A phenylalanine on a surface loop is the most distinctive residue of this site on an exonuclease domain-containing protein from Flavobacteriaceae. Around it lie an arginine, two helical aspartates and a stretch of strand. The binder was an antibody Fv, with residues numbered sequentially along each chain. All structures and verdicts on binding came from computed models of the interface, and none was checked by experiment.

Target sequence: MSNTFAAIDFETAKGHHICSVGIVTFKDGVIVDEFHALIQPPNNDYNWHNIQVHGITEDDTRFAPNFKSVYPEIKKRISGITTVAHNESFDRTVLLKP

Starting heavy and light chains: VH: EVQLVESGGGLVQPKGSLKLSCAASGFTFESYQMNWVRQAPGKGLEWVARIYKSRQNYVTYYADSVKDRFTISRDDSQSMLYLQMNNLKTEDTAMYYCVRPSWDYWGQGTSVTVSS VL: DIQMTQSPASLSASVGETVTITCRASGNDDDNLAWFQQKQGKSPQLLVYNTNKLSDGVPSRFSGSGSGTQYSLKINSLQPEDFGSYYCQHSWLDTLTFGGGTKLEIK

In silico complex, binder last:
Amino acid sequence: MSNTFAAIDFETAKGHHICSVGIVTFKDGVIVDEFHALIQPPNNDYNWHNIQVHGITEDDTRFAPNFKSVYPEIKKRISGITTVAHNESFDRTVLLKP
Amino acid sequence: EVQLVESGGGLVQPKGSLKLSCAASGFTFESYQMNWVRQAPGKGLEWVARIYKSRQNYVTYYADSVKDRFTISRDDSQSMLYLQMNNLKTEDTAMYYCVRPSWDYWGQGTSVTVSS
Amino acid sequence: DIQMTQSPASLSASVGETVTITCRASGNDDDNLAWFQQKQGKSPQLLVYNTNKLSDGVPSRFSGSGSGTQYSLKINSLQPEDFGSYYCQHSWLDTLTFGGGTKLEIK
């Protein structure tokens, strides 16, 4: 029984622009890896409503890497295993917009 | 006006412990992640630790040089940032600064000397 | 795992000259580098963030540039108040690394 999967959660600053990512990897029901990164969205631009939902602001991401830079770390952790998302429809859309 | 005031430095022996404090004022402290940065005498800057805010579950990150020996923490009700330093080494001798995330406001520093 | 190689380690220049300090990051292509100035006996001050954006109140004679792993800070028409130490800083995955520093002395 090779029961390995990753749980992934994104937060967005505005539209589909990601401002944080979390990935927890499970093997046989046990957490074996935890990954988190803040991400600077394009132009460090935020919608007020999104800030109220997750609390991440322009100041939090002013020095954070952009999505392009973080993507290899995300891909490395989800490639070849089952991935489960908090909001699967939304998270699939965000991943398809590299 | 934004102010960050470090305290709690001093002389301590190797393998000893010390707790640094940073008193914040002039801004909404609980809305900011916070950092510690140090500078050994005559040397460059070294990032030490970061703590995120309540909305990010106070998650912490450490430089490899201090991991498992130092603990960053905060008290939002008192607008205080802390650095608990255990198992101190001579290479931990430095001026310690607290810094908020826009990196435009640094404290004046508190000096830590680890010497036998 | 990010290494920052900053050069030169020290630099001596006259008022009115233009100087350039460089910083090379190992590994990552994120175009997100900051520059700090530290005058003798003072806390560091932010000059540049996001590679080329000046912090508030920083004179326009300062400029940052670069991409990928190569970054520069340029100071045009050097002034007496510009002497001190300069540090680059790179942020990666919630951690940070400073360069080794450049000490700028005015002749």
């Amino acid at each position: 029984m090779s029961n390995t999967f990753a749980a992934i959660d994104f937060e967005t600053a505005k539209g589909h622009h990601i401002c944080s990512v979390g990935i927890v990897t499970f093997k046989d029901g046990v957490i074996v890896d935890e990954f988190h990164a803040l991400i600077q969205p394009p132009n460090n631009d935020y919608n007020w409503h999104n800030i109220q939902v997750h609390g991440i602001t322009e100041d939090d991401t002013r020095f954070a890497p952009n999505f392009k830079s973080v993507y290899p770390e995300i891909k490395k952790r989800i490639s070849g295993i089952t991935t489960v998302a908090h909001n699967e429809s939304f998270d699939r859309t965000v991943l398809l917009k590299p | 006006e934004v102010q960050l005031v470090e305290s709690g430095g001093g002389l301590v022996q190797p393998k000893g412990s010390l707790k640094l404090s940073c008193a914040a004022s002039g801004f909404t402290f609980e809305s900011y992640q916070m950092n510690w940065v140090r500078q050994a005498p005559g040397k460059g800057l070294e990032w030490v630790a970061r703590i995120y805010k309540s909305r990010q579950n106070y998650v912490t990150y450490y430089a490899d040089s201090v991991k498992d020996r130092f603990t960053i923490s905060r008290d939002d009700s008192q607008s205080m940032l802390y650095l608990q330093m255990n198992n101190l080494k001579t290479e931990d001798t430095a001026m310690y600064y607290c810094v908020r995330p826009s990196w435009d406001y640094w404290g004046q520093g508190t000096s830590v000397t680890v010497s036998s | 795992d990010i290494q920052m190689t900053q050069s030169p380690a020290s630099l001596s220049a006259s008022v009115g000259e233009t100087v350039t300090i460089t910083c090379r990051a190992s590994g990552n292509d994120d175009d997100n580098l900051a520059w700090f100035q530290q005058k003798q006996g003072k806390s560091p001050q932010l000059l540049v963030y996001n590679t080329n954006k000046l912090s508030d109140g920083v004179p326009s004679r300062f400029s940052g540039s670069g991409s990928g792993t190569q970054y520069s800070l340029k100071i045009n028409s050097l002034q007496p108040e510009d002497f001190g130490s300069y540090y680059c800083q790179h942020s990666w995955l919630d951690t940070l690394t400073f360069g080794g520093g450049t000490k700028l002395e005015i002749k």

At the start, heavy W103 and light N32, A34, L46, Y49 and Q89 surrounded that phenylalanine, target F63. Heavy K53 formed a salt bridge with target D60, while light CDR3 reached target F35, H36 and the helix bearing S69. Each step was compared with the baseline, the best design up to that point.

## Step 1: Heavy 56 and light 93

Heavy Q56Y/light L93G was strongly disfavored by the calculation. In heavy CDR2, Q56 had only grazed target I56 and D60, whereas L93 in light CDR3 had rested against target F35 and E73. The variant could not be placed reliably on the target. Added bulk, lost hydrophobic contact or both may have been responsible.

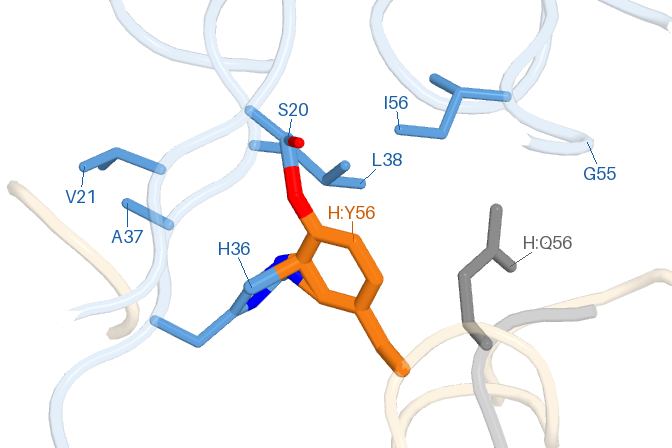
Heavy Q56Y near target L38, G55 and I56, with the old side chain gray, the new one orange and target residues blue. Each close-up shows one of several predicted models, with close polar atoms joined by dashes; the text counts only contacts that most of the models share.

## Step 2: Heavy 56 and light 92

Heavy Q56L/light W92F left predicted affinity about level, and the baseline stood. Leucine settled against target L38 and I56, but the smaller ring in light CDR3 merely brushed target S69 and E73, where tryptophan had covered P65, S69 and V70. Light N50 also lost its hydrogen bond to the target R62 backbone. Gains and losses may have cancelled.

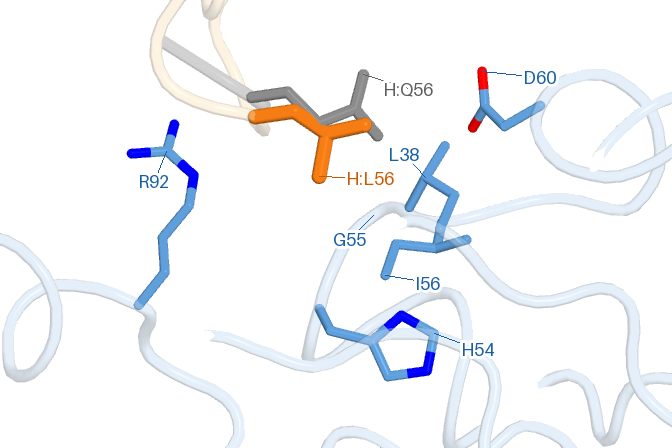
Heavy Q56L near target L38, I56 and D60.

## Step 3: Heavy 102 and light 91

The calculation favored heavy S102T/light S91V, which became the baseline. In heavy CDR3, threonine gave up a backbone hydrogen bond to target R62 but lay against both R62 and D59. In light CDR3, valine met target F63, which serine had scarcely reached, and light D94 gained contact with target H36. Both branched side chains plausibly filled spare room, though their contributions were not separated.

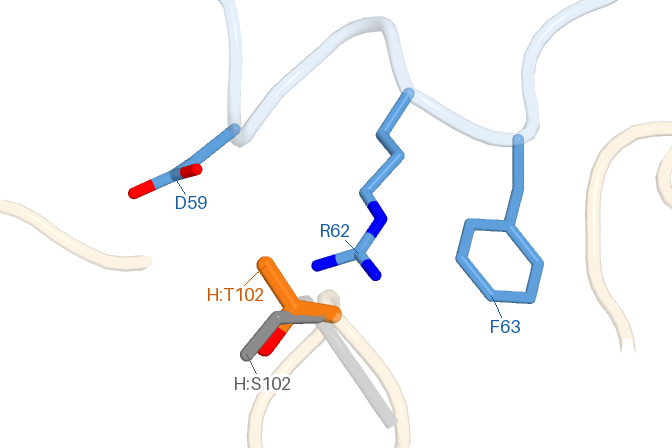
Heavy S102T beside target D59, R62 and F63.

## Step 4: Heavy 102

Heavy T102L was expected to reduce affinity and was dropped. Leucine touched the same target residues as threonine, D59 and R62, so the contacts alone did not explain the loss. A longer hydrocarbon may have suited this charged patch less well than a compact side chain.

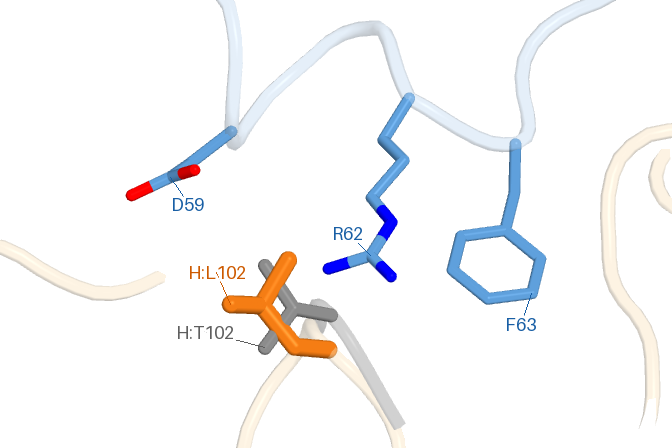
Heavy T102L beside target D59, R62 and F63.

## Step 5: Heavy 55

Heavy R55H was disfavored. From CDR2, arginine had hydrogen-bonded to the backbone of target Q52 and V53, near the end of a helix. Histidine lay against target H54 and G55 without those bonds. Backbone carbonyls at a helix end generally welcome a long, positively charged donor, which probably gave arginine the advantage.

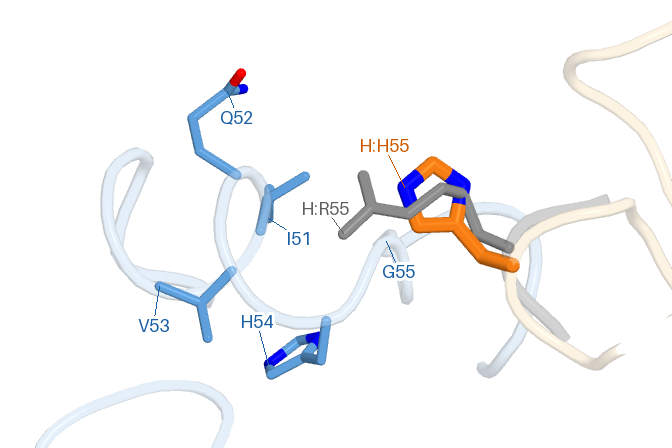
Heavy R55H near target Q52, V53, H54 and G55.

## Step 6: Heavy 32

The calculation was indifferent to heavy Y32F, so tyrosine stayed. The CDR1 ring remained against target D59 but no longer hydrogen-bonded to it. The hydroxyl apparently added little, as often happens when water can satisfy the same partner.

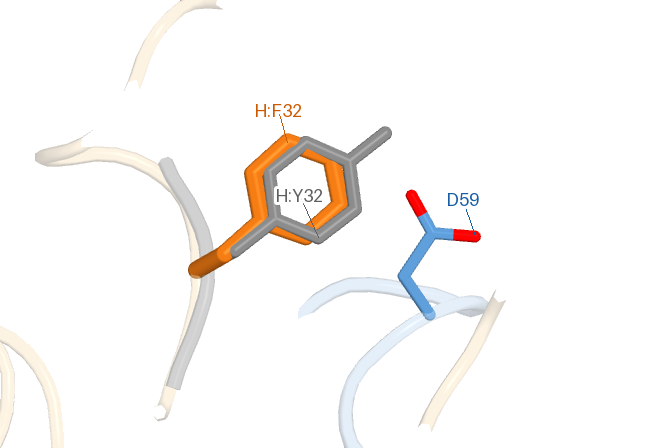
Heavy Y32F beside target D59.

## Step 7: Light 91

Light V91L lowered predicted affinity. Leucine kept valine's contact with target F63 and extended to A64, so the loss did not follow from any missing contact. Its shape may have fitted less comfortably beside the ring.

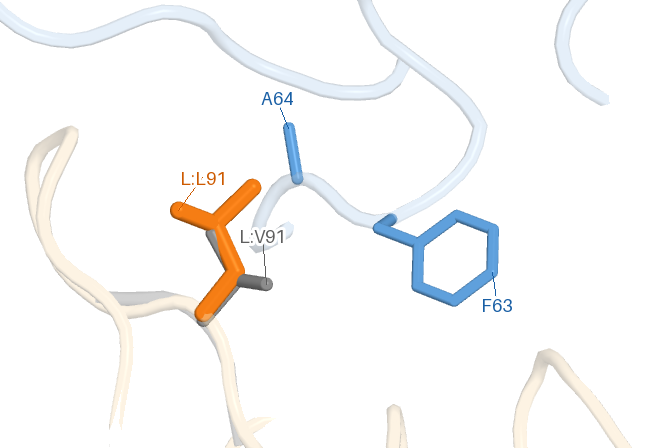
Light V91L beside target F63 and A64.

## Step 8: Heavy 33 and 102

Heavy Q33I/T102P was disfavored by the calculation. Isoleucine in CDR1 replaced glutamine's hydrogen bonds to target D60 with nonpolar contact, while proline retained contact with target D59 and R62. Light F36 and Q89 closed on target F63 and heavy Y52 reached target H36, but light W92 left target V70. The lost bonds may have mattered, although neither substitution could be blamed alone.

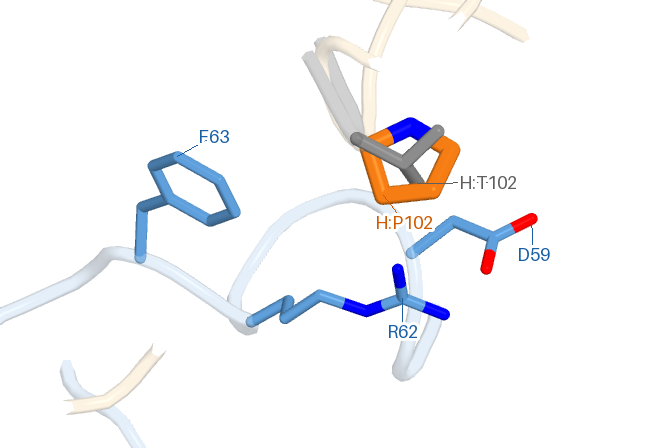
Heavy T102P beside target D59, R62 and F63.

## Step 9: Heavy 56

Weaker binding was predicted for heavy Q56N. In this baseline, glutamine hydrogen-bonded to the target H54 backbone, whereas asparagine only skimmed target H54 and I56. With one methylene fewer, the amide probably fell short.

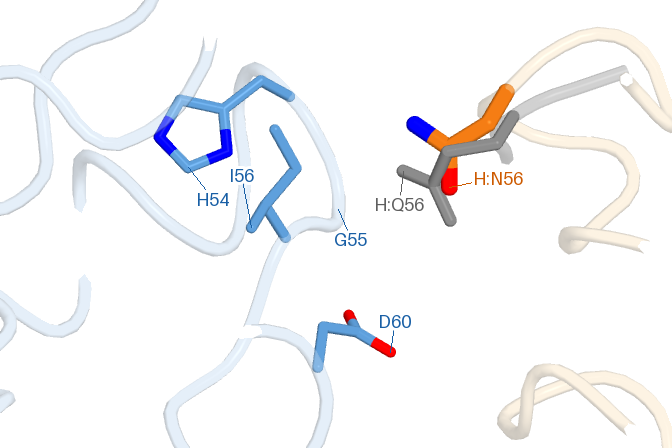
Heavy Q56N near target H54, I56 and D60.

## Step 10: Heavy 52 and light 94

Heavy Y52R/light D94E was expected to reduce affinity. Arginine in heavy CDR2 still met target L38, but placed a charge beside that hydrophobic residue. Glutamate in light CDR3 abandoned aspartate's hydrogen bond to target H36, instead touching A37 and bonding to the L38 backbone. Heavy Q56 gained a bond to target D60 as heavy Q33 lost one to its backbone. Either substitution could have caused the decline.

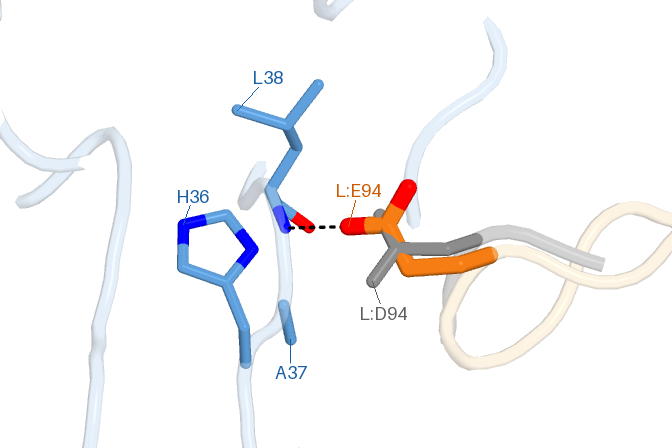
Light D94E along target H36, A37 and L38.

## Step 11: Heavy 31 and 104

The calculation disfavored heavy S31G/D104R. Neither position, in CDR1 and CDR3 respectively, touched the target consistently before or after, and a new contact between light D94 and target A37 offered no explanation. Extra flexibility or the charge reversal may have unsettled the loops indirectly.

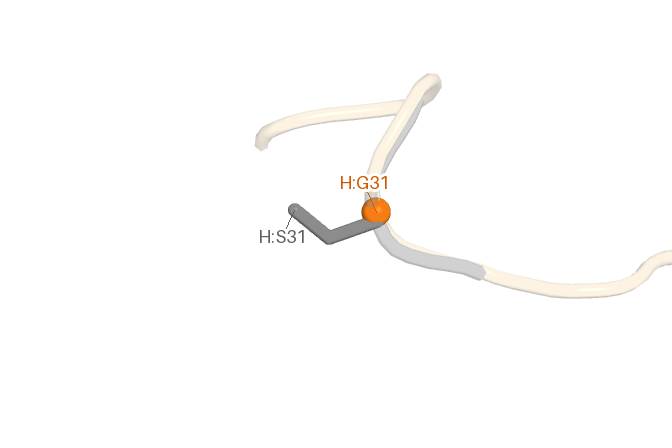
Heavy S31G, with no target residue near enough to draw.

## Step 12: Heavy 52 and 55

Heavy Y52H/R55Y was likewise disfavored. Histidine preserved contact with target L38, but tyrosine lay against target H54 and G55 without arginine's bonds to the Q52 and V53 backbone. Light D94 also lost target H36, and heavy Q33 its bond to the target D60 backbone. The echo of step 5 pointed to arginine's removal, without clearing Y52H.

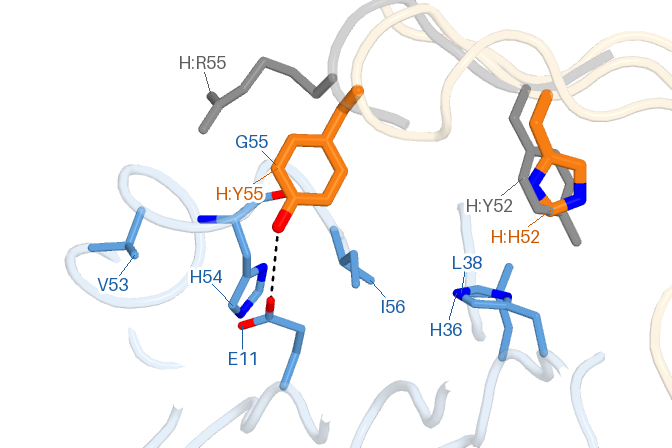
Heavy Y52H/R55Y near target L38, V53, H54 and G55.

## Step 13: Heavy 102 and light 91

Heavy T102P/light V91F was computed to be roughly neutral and was not adopted. Proline kept threonine's contacts and added a backbone hydrogen bond to target R62. Phenylalanine spread beyond target F63 to L38, A64 and P65. Heavy P101 and light F36 and N50 also gained contacts, while heavy Y32 drew back from target D59. The broader interface brought no predicted benefit, but it suggested that size alone had not caused the loss in step 7.

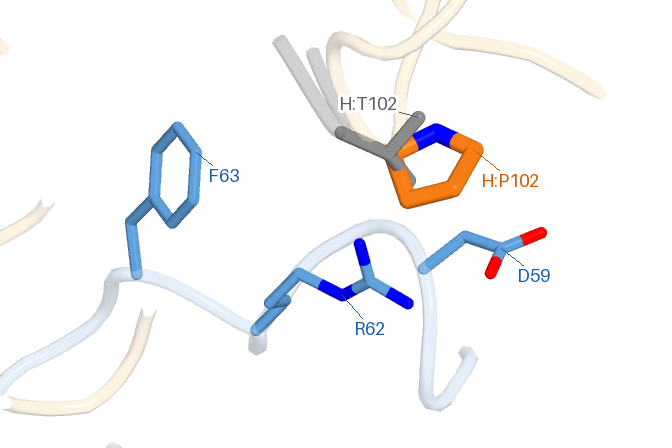
Heavy T102P beside target D59, R62 and F63.

## Step 14: Heavy 101

Heavy P101N was expected to enhance affinity and entered the baseline. Proline in CDR3 had made no lasting target contact, whereas asparagine hydrogen-bonded to the target D59 backbone. Heavy Q56 gained a bond to target D60, and heavy Q33 lost its bond to that residue's backbone. The new donor, or release from proline's rigidity, probably helped the loop fit.

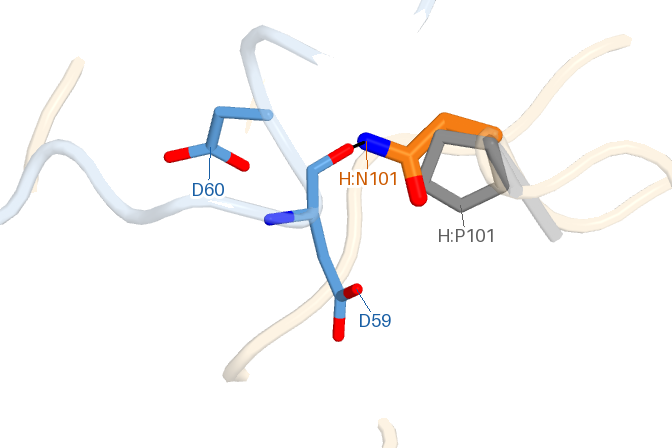
Heavy P101N beside target D59 and D60.

## Step 15: Light 29

Light D29Q made no appreciable difference to the prediction and was set aside. Aspartate in CDR1 had by now only a marginal contact with target S69, and glutamine had no persistent one. Light D30 moved against S69, while light W92 lost target V70. This position seemed peripheral.

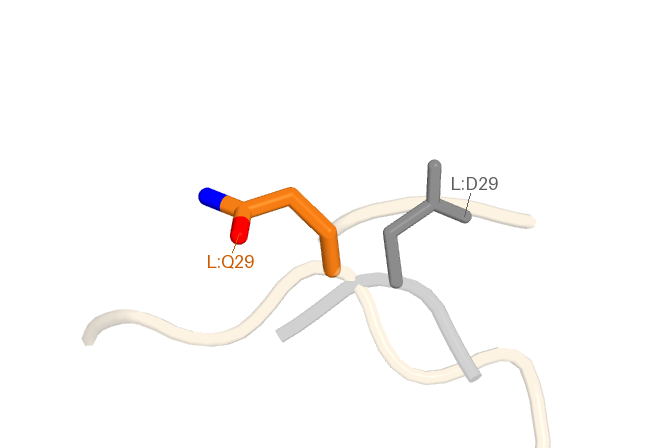
Light D29Q, with no target residue near enough to draw.

## Step 16: Light 50

Light N50Q was disfavored by the calculation. Both amides hydrogen-bonded from CDR2 to the target R62 backbone, leaving the result unexplained by contacts. The longer side chain may have paid more in flexibility or strain for the same bond.

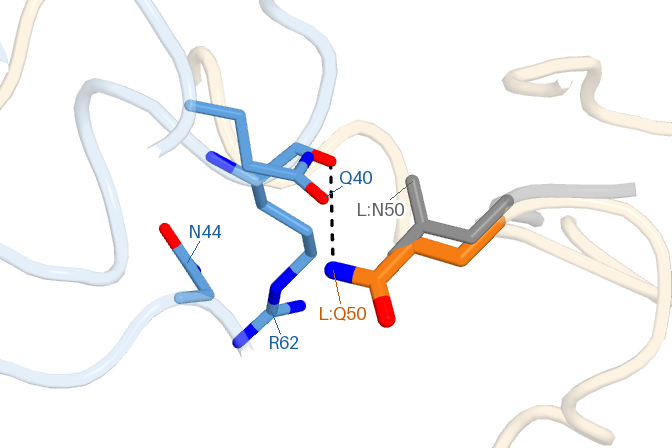
Light N50Q near target Q40, N44 and R62.

## Step 17: Light 94

The calculation favored light D94N, and it was carried forward. In this baseline, aspartate only hovered near target H36, A37 and L38, but asparagine hydrogen-bonded to the H36 backbone. An amide can donate to a strand's carbonyl where a carboxylate cannot, which plausibly explained the gain.

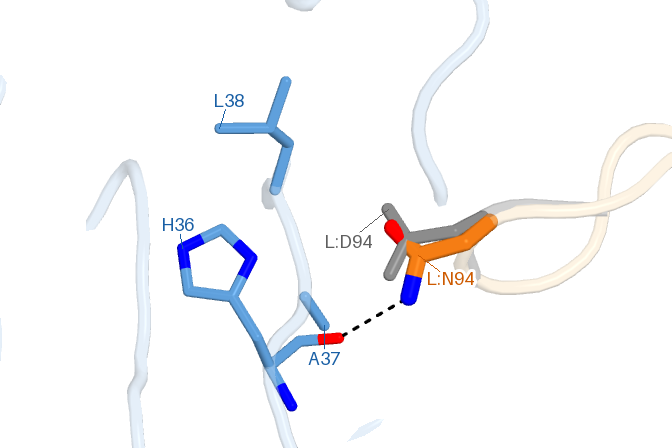
Light D94N along target H36, A37 and L38.

## Step 18: Heavy 33

Heavy Q33I left expected affinity essentially unchanged, and glutamine was retained. It now made only glancing contact with target L38 and D60, while isoleucine lay against D60. Heavy R55 gained contact with target H54, but heavy Q56 and N101 lost their bonds to target D60 and D59. Those bonds thus appeared replaceable, a caution against crediting step 14 to a hydrogen bond alone.

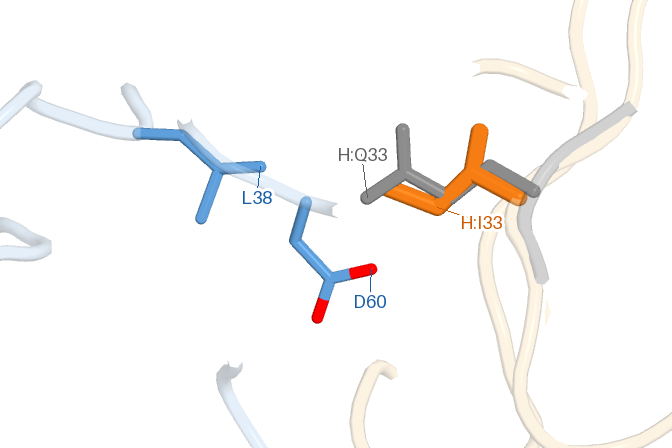
Heavy Q33I beside target L38 and D60.

## The resulting design

The best design emerged from step 17 and carried heavy P101N/S102T and light S91V/D94N. The calculation strongly favored it over the start and modelled its interface with confidence.

Final heavy and light chains: VH: EVQLVESGGGLVQPKGSLKLSCAASGFTFESYQMNWVRQAPGKGLEWVARIYKSRQNYVTYYADSVKDRFTISRDDSQSMLYLQMNNLKTEDTAMYYCVRNTWDYWGQGTSVTVSS VL: DIQMTQSPASLSASVGETVTITCRASGNDDDNLAWFQQKQGKSPQLLVYNTNKLSDGVPSRFSGSGSGTQYSLKINSLQPEDFGSYYCQHVWLNTLTFGGGTKLEIK

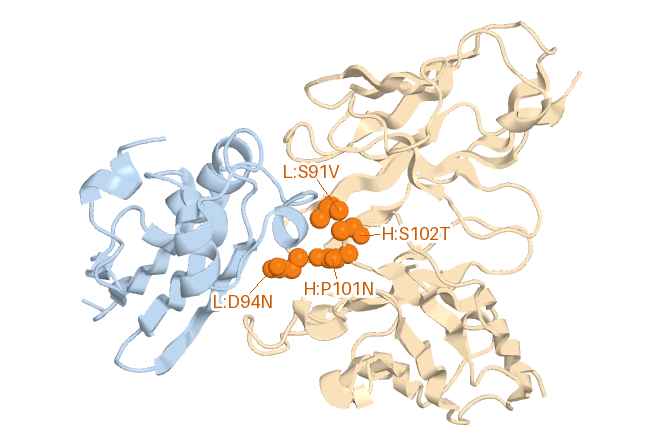
The whole final complex, with the target pale blue, the binder pale orange and side chains that differ from the start as orange spheres.

## What the target asked of a binder

The predictions favored a largely hydrophobic, aromatic enclosure for target F63, built from heavy W103 and light N32, A34, L46, Y49 and V91. Light W92 and L93 extended the nonpolar contact to target P65, F35 and V70, and heavy Y52 covered target L38. Most enclosure residues were never varied, so their roles rested on structure alone.

Around this core, the calculation preferred polar side chains able to reach the target's backbone: arginine at heavy 55 for V53, and asparagine at heavy 101, light 50 and light 94 for D59, R62 and H36. Target D60 paired with heavy K53 and Q56, while compact heavy T102 suited target D59 and R62. Heavy 33, light 29 and the hydroxyl of heavy Y32 appeared more forgiving.

The predictions argued against rings at heavy 55, leucine at heavy 102 or light 91, shortening the amide at heavy 56 and lengthening it at light 50. The heaviest penalty came from combining tyrosine at heavy 56 with glycine at light 93. Additional contact alone did not ensure better predicted affinity.